# Editing a minibinder against an archaeal acylphosphatase

The target is an acylphosphatase from a Candidatus Aenigmatarchaeota archaeon: MEGKESTIKAGYEKTRAHVVITGRVQGVFFRSTLRSKAKLYEIRGWTRNRQDGSVEALFEGDPDRVQKMITFCWEGPPGAEVDNVDVEYKKPRMDLTGFEIKH

The starting binder is a 77-residue helical protein: QSKAFREIKELVESTLEKAGASEEVYEYFELFLKYLEGLSEKELEELLNFIKEQIKEGKDAAEVVIDFLEEAAEDYQ

A model of the two together, with the target as the first chain:
Amino acid sequence: MEGKESTIKAGYEKTRAHVVITGRVQGVFFRSTLRSKAKLYEIRGWTRNRQDGSVEALFEGDPDRVQKMITFCWEGPPGAEVDNVDVEYKKPRMDLTGFEIKH
Amino acid sequence: QSKAFREIKELVESTLEKAGASEEVYEYFELFLKYLEGLSEKELEELLNFIKEQIKEGKDAAEVVIDFLEEAAEDYQ
Repeated sequence: MEGKESTIKAGYEKTRAHVVITGRVQGVFFRSTLRSKAKLYEIRGWTRNRQDGSVEALFEGDPDRVQKMITFCWEGPPGAEVDNVDVEYKKPRMDLTGFEIKH
Repeated sequence: QSKAFREIKELVESTLEKAGASEEVYEYFELFLKYLEGLSEKELEELLNFIKEQIKEGKDAAEVVIDFLEEAAEDYQ
């Protein structure tokens, strides 16, 4: 009963996911690939290399498109060896424009 | 140079030429070529196929390629 109209009208329902990708994941074009896919899926957010060797990202957009991003994080580009993808869902803020590679 | 190396170089170069890429992007391209010199033939073949796939999926081949060049330039240095 509750949420039916909210779910149906979720042209406004968004997902915000913070992810940390661990493994042999740097130096394999992870960040540029995430940005290209984010542009394709209309995902807002950012990605960066962390000093501990992980790749960190924030994805905000439609739930199905954010899931596609997370699914790709588990696969990784060629040369990547993904050991884990730690996902933390957060309240959508819709305060981002575009998808940025942070340094 | 290996076949995969040449194919990557030609693919990227032709994409940049069609896009009218800036001198700065061509500087990234030179760094990218040095990065490729460190890869095995197997790694080069996998990278070539991956770049082709990303271009096919992406909205703009030039944006895809330039993103790759920027990441390579950052990582190489």

The site centres on a target loop carrying Gly27 and Phe29, followed by a helix displaying Arg31, Ser32, Thr33, Arg35, Lys37 and Lys39. Pro77, Pro78 and His103 lie nearby. All structures and binding outcomes here are computed, not measured. Every edit is to the binder, starting from the working design, the best one so far.

## Y35H+E46N+L47V

Q: Tyr35 in helix 2 hydrogen-bonds to the target's Gly27 backbone and touches its Phe29. In helix 3, Leu47 also touches Phe29, while Glu46 grazes target Pro78. Are these edits bad news?

A: Yes, predicted binding suffers, and no reliable pose emerges. Smaller side chains may leave Phe29 less covered.

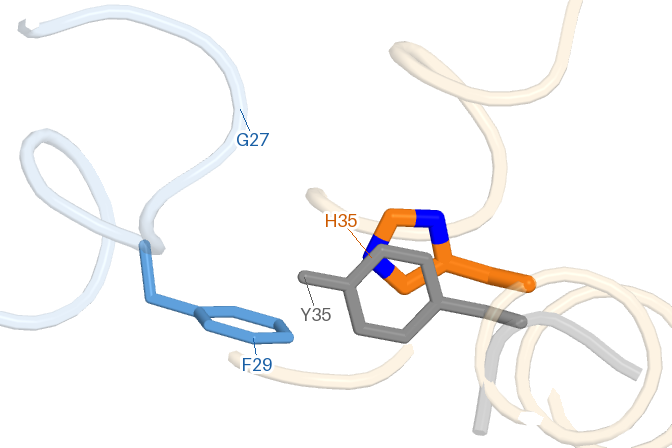
Y35H near Gly27 and Phe29, with the old side chain gray, the new one orange and target residues blue. These views use one predicted model apiece and draw its polar contacts as dashes; a bond that most other predictions lack is treated as absent in the text.

## F68L+E71R

Q: In helix 4, Phe68 contacts target Phe29. Glu71 pairs with target Arg31 and hydrogen-bonds to Ser32 and the nearby backbone. Does this variant bind less well?

A: Yes, far less well in the model, with no dependable placement. Arginine probably repels Arg31 and cannot accept those hydrogen bonds.

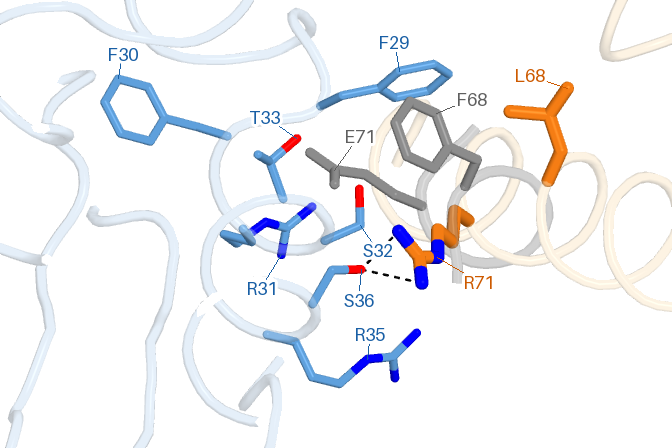
E71R and F68L near target Phe29, Arg31 and Ser32.

## F50K+E70D

Q: Phe50 in helix 3 rests against the target's Thr33, Pro77 and Pro78; Glu70 in helix 4 pairs with its Arg35. Do these edits favour or disfavour binding?

A: They strongly disfavour predicted binding, leaving the pose uncertain. Losing the ring or shortening the acid could be responsible.

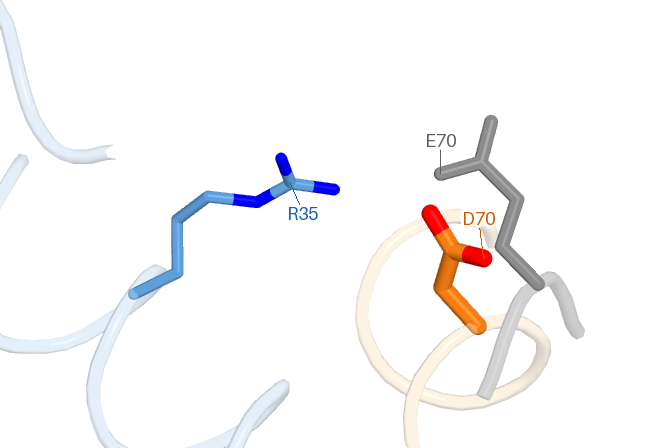
E70D near target Arg35, overlaid on the earlier pose.

## E46V+E71K

Q: Glu46 only brushes the target, whereas Glu71 grips its Arg31 and Ser32. Is this pair bad news?

A: Yes, predicted binding drops sharply, without a trustworthy pose. Charge reversal beside Arg31 is the likelier cause.

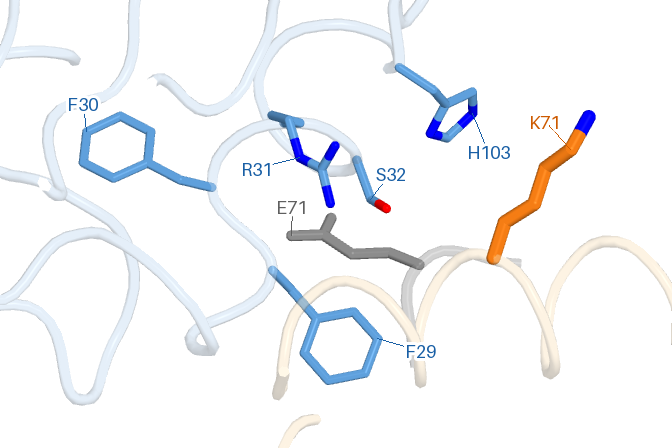
E71K near target Phe30, Arg31 and Ser32.

## F50H+F68M

Q: Phe50 meets the target's Thr33 and prolines, and Phe68 its Phe29. Does this variant bind less well?

A: No, it is predicted to bind better and becomes the working design. His50 still touches Thr33 and Pro78 and adds a hydrogen bond to Thr33, plausibly suiting this partly polar patch. Flexible Met68 keeps contact with Phe29. Binder Gln54 and Glu63 pick up target Ser36 and Arg35 respectively, though Glu71 loses its bond to the Phe29 backbone. Neither edit can claim the gain alone.

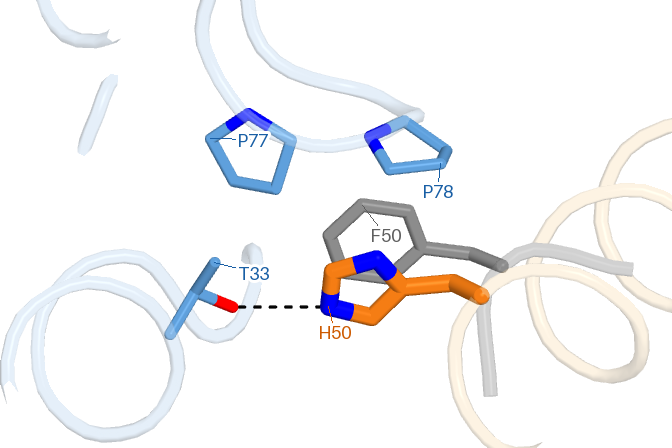
F50H near target Thr33, Pro77 and Pro78.

## Y35W+E74D

Q: Tyr35 contacts the target's Gly27 and Phe29; Glu74 in helix 4 engages its Arg31 and His103. Which way do these edits push binding?

A: Strongly downward in the prediction, with no convincing pose. Aspartate may fall short of those partners, or tryptophan may fit poorly in these surroundings.

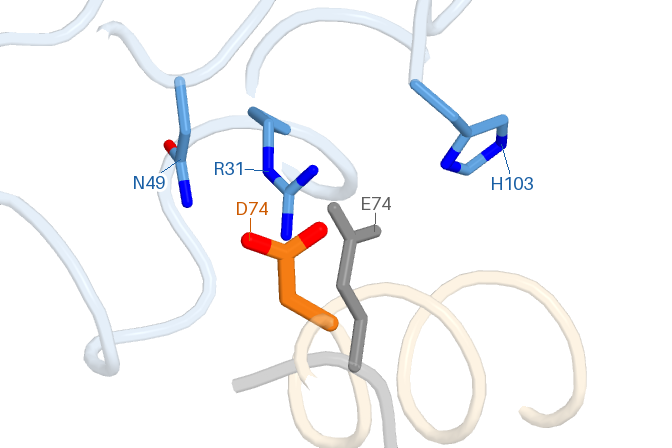
E74D near target Arg31, Asn49 and His103, overlaid on the earlier pose.

## E46Q+E71N

Q: Glu46 skims target Pro78, and Glu71 bonds to the target backbone from Phe30 to Ser32. Is swapping both for amides bad news?

A: Yes, predicted binding suffers badly and the pose is unresolved. Asparagine, shorter and neutral, cannot form the Arg31 salt bridge, which may explain it.

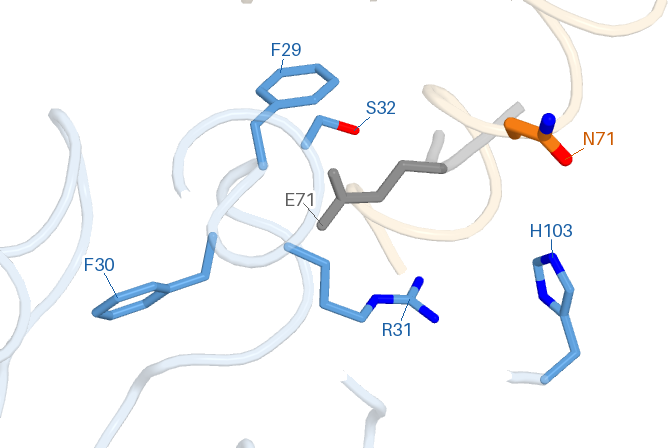
E71N near target Phe30, Arg31 and Ser32.

## L47F+E63D+E71A

Q: Leu47 touches target Phe29, Glu63 in helix 4 pairs with target Arg35 and Lys39, and Glu71 holds Arg31. Does this variant bind less well?

A: Yes, much less well by prediction, and it finds no reliable placement. Alanine removes Glu71's polar network, though the other edits may contribute.

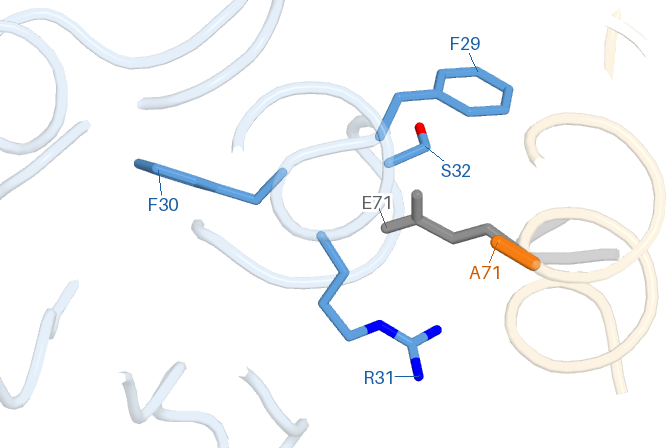
E71A near target Phe29 through Ser32, overlaid on the earlier pose.

## L39K+Q54L

Q: Leu39, in a binder loop, has no steady target contact. Gln54 in helix 3 hydrogen-bonds to target Ser36. Do these edits favour or disfavour binding?

A: They greatly favour predicted binding, and both join the working design. Leu54 trades the hydrogen bond for contact with target Thr33, whose methyl group may suit a nonpolar neighbour. Lys39 makes no lasting contact, but an indirect contribution remains possible.

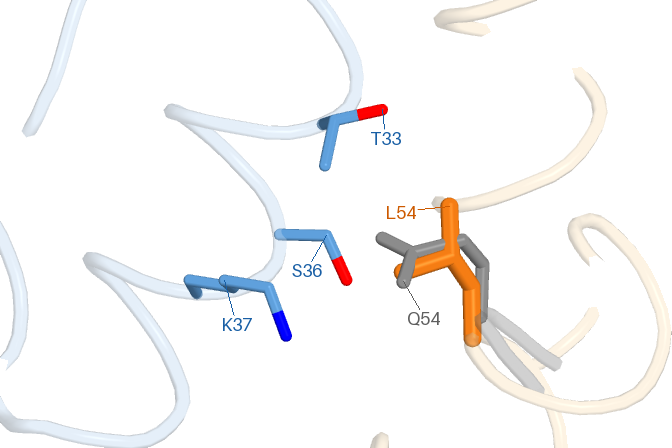
Q54L near target Thr33, Ser36 and Lys37.

## D67Y+E74N

Q: Asp67 in helix 4 touches target Ser32 and pairs with Arg35; Glu74 pairs with target Arg31. Are these edits bad news?

A: Yes, predicted binding falls. Tyr67 leans on Arg35 and Asn74 on target His103, but these contacts apparently cannot replace the lost salt bridges.

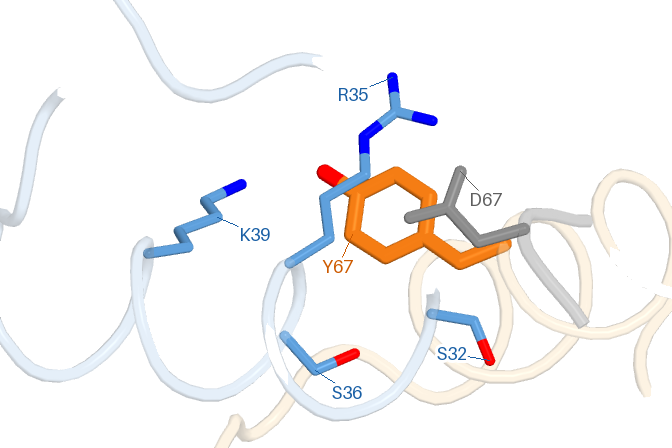
D67Y near target Ser32, Arg35, Ser36 and Lys39.

## M68F+E74I

Q: Met68 touches target Phe29, and Glu74 offsets the charge of target Arg31. Does this variant bind less well?

A: Yes, far less well in the model. Phe68 contacts the target's Phe29 and Ser32, and Ile74 its His103. The salt bridge goes, along with Glu71's bonds to the Phe30 and Arg31 backbone, probably outweighing the added packing.

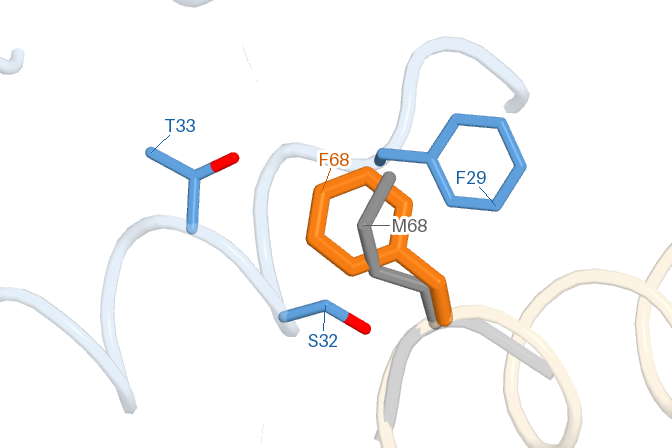
M68F near target Phe29, Ser32 and Thr33.

## E63Y+D75I

Q: Glu63 pairs with target Lys39, and Asp75 in helix 4 with target Arg31. Do these edits help or hinder binding?

A: They hinder predicted binding severely. Tyr63 hydrogen-bonds to target Arg35 and touches Lys39, while Ile75 meets target Gly27. Giving up both charges likely costs too much on this basic surface.

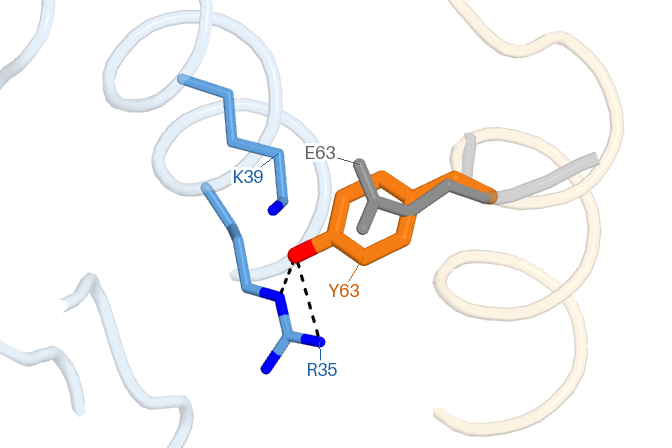
E63Y near target Arg35 and Lys39.

## L54F+E57L+E74K

Q: Leu54 touches target Thr33. Glu57 in helix 3 pairs with target Lys37, and Glu74 with Arg31. Is this trio bad news?

A: Yes, predicted binding suffers heavily. Phe54 spreads over the target's Ser32, Thr33 and Ser36, Leu57 only grazes the target, and Lys74 touches its His103. Lost salt bridges and a positive charge near Arg31 are plausible causes.

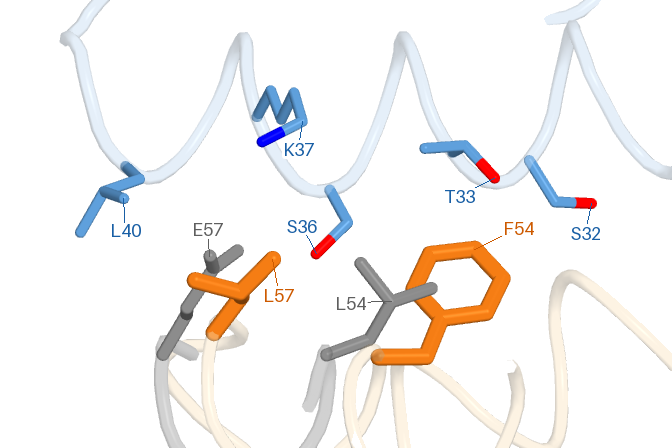
L54F and E57L near target Thr33, Ser36, Lys37 and Leu40.

## E57D+E71N+A72V

Q: Glu57 and Glu71 pair with the target's Lys37 and Arg31, while Ala72 in helix 4 touches its Phe29. Does this variant bind less well?

A: Yes, far less well by prediction, with no credible pose. Losing Glu71 is again the leading suspect.

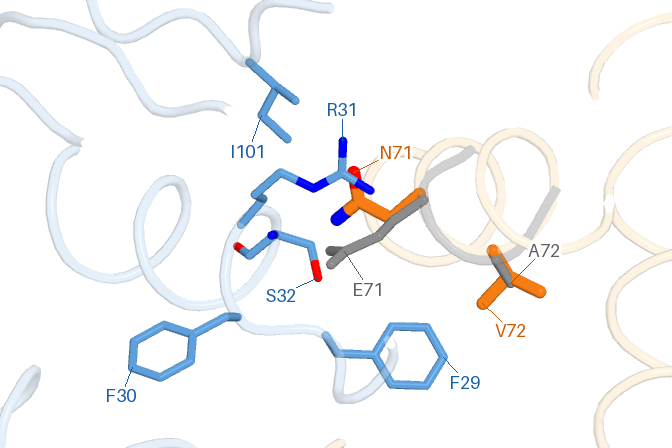
E71N and A72V near target Phe29 through Ser32, overlaid on the earlier pose.

## E37K+K56S+E71D

Q: Glu37 in helix 2 and Lys56 in helix 3 lack steady target contacts; Glu71 binds target Arg31 and the surrounding backbone. Do these edits favour or disfavour binding?

A: They strongly disfavour predicted binding. The first two positions stay out of contact. Asp71 keeps the salt bridge and Ser32 bonds but misses the Phe30 and Arg31 backbone, suggesting that reach matters alongside charge.

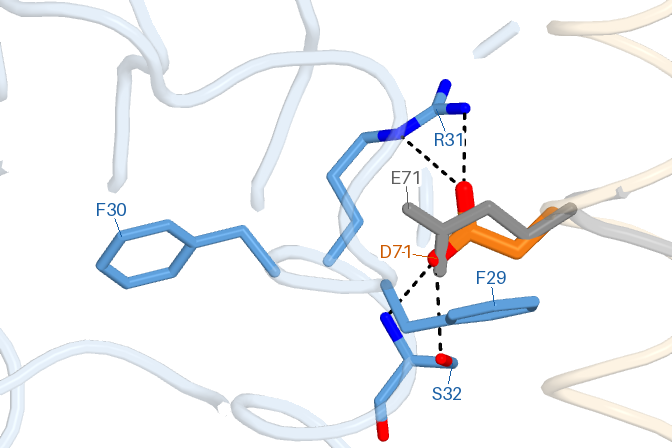
E71D near target Phe29 through Ser32.

## Y28I+Y35W+A72F

Q: Tyr28 in helix 2 has no steady target contact. Tyr35 bonds to target Gly27 and, like Ala72, touches Phe29. Are these edits bad news?

A: No, good news: predicted binding rises, and all three enter the working design. Trp35 and Phe72 both contact Phe29, perhaps enclosing it better, although binder Phe32 lets go. Ile28 stays out of contact. Binder Tyr76 now supplies a Gly27 backbone bond, and Asp75 gains one to target Asn49. Tryptophan is thus tolerated in this setting, which casts suspicion on its earlier partner, E74D.

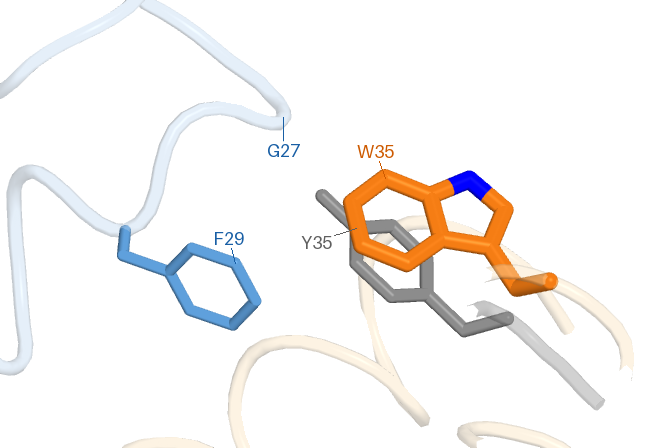
Y35W near target Gly27 and Phe29.

## L54F+D67E

Q: Leu54 touches the target's Thr33 and Ser36, and Asp67 its Ser32 and Arg35. Does this variant bind less well?

A: Yes, much less well in the model. Phe54 reaches Ser32, while Glu67 leaves it but keeps the Arg35 salt bridge. Binder Glu63 loses its own bridge to Arg35. The larger side chains may crowd this stretch.

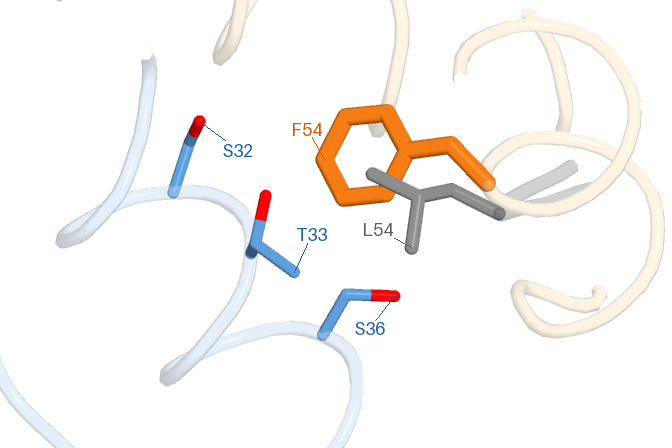
L54F near target Ser32, Thr33 and Ser36.

## What this target wants

The best design carries Y28I+Y35W+L39K+F50H+Q54L+F68M+A72F, with a confidently modelled interface and far better predicted binding than the start: QSKAFREIKELVESTLEKAGASEEVYEIFELFLKWLEGKSEKELEELLNHIKELIKEGKDAAEVVIDMLEEFAEDYQ

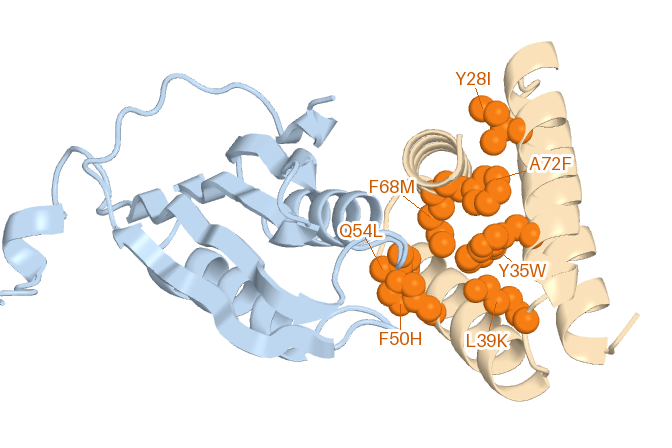
The final complex, with the target pale blue, the binder pale orange and changed side chains as orange spheres.

The predictions favour a nonpolar cradle for the target's Phe29, built from binder Trp35, Leu47, Met68 and Phe72, with Tyr76 bonding to the target's Gly27 backbone. Against target Thr33, they favour a hydrogen-bonding ring at binder position 50 and leucine at 54.

They also favour acids facing the target's positive charges: Glu57 for Lys37, Glu63 and Asp67 for Arg35 and Lys39, and Glu71, Glu74 and Asp75 for Arg31. Glu71 has the strongest case, apparently needing both its charge and its length.

Edits always came in groups, so individual assignments remain inferences. Still, the predictions argue against neutralising, reversing or shortening these acids, especially at 71 and 74, and against phenylalanine at 54.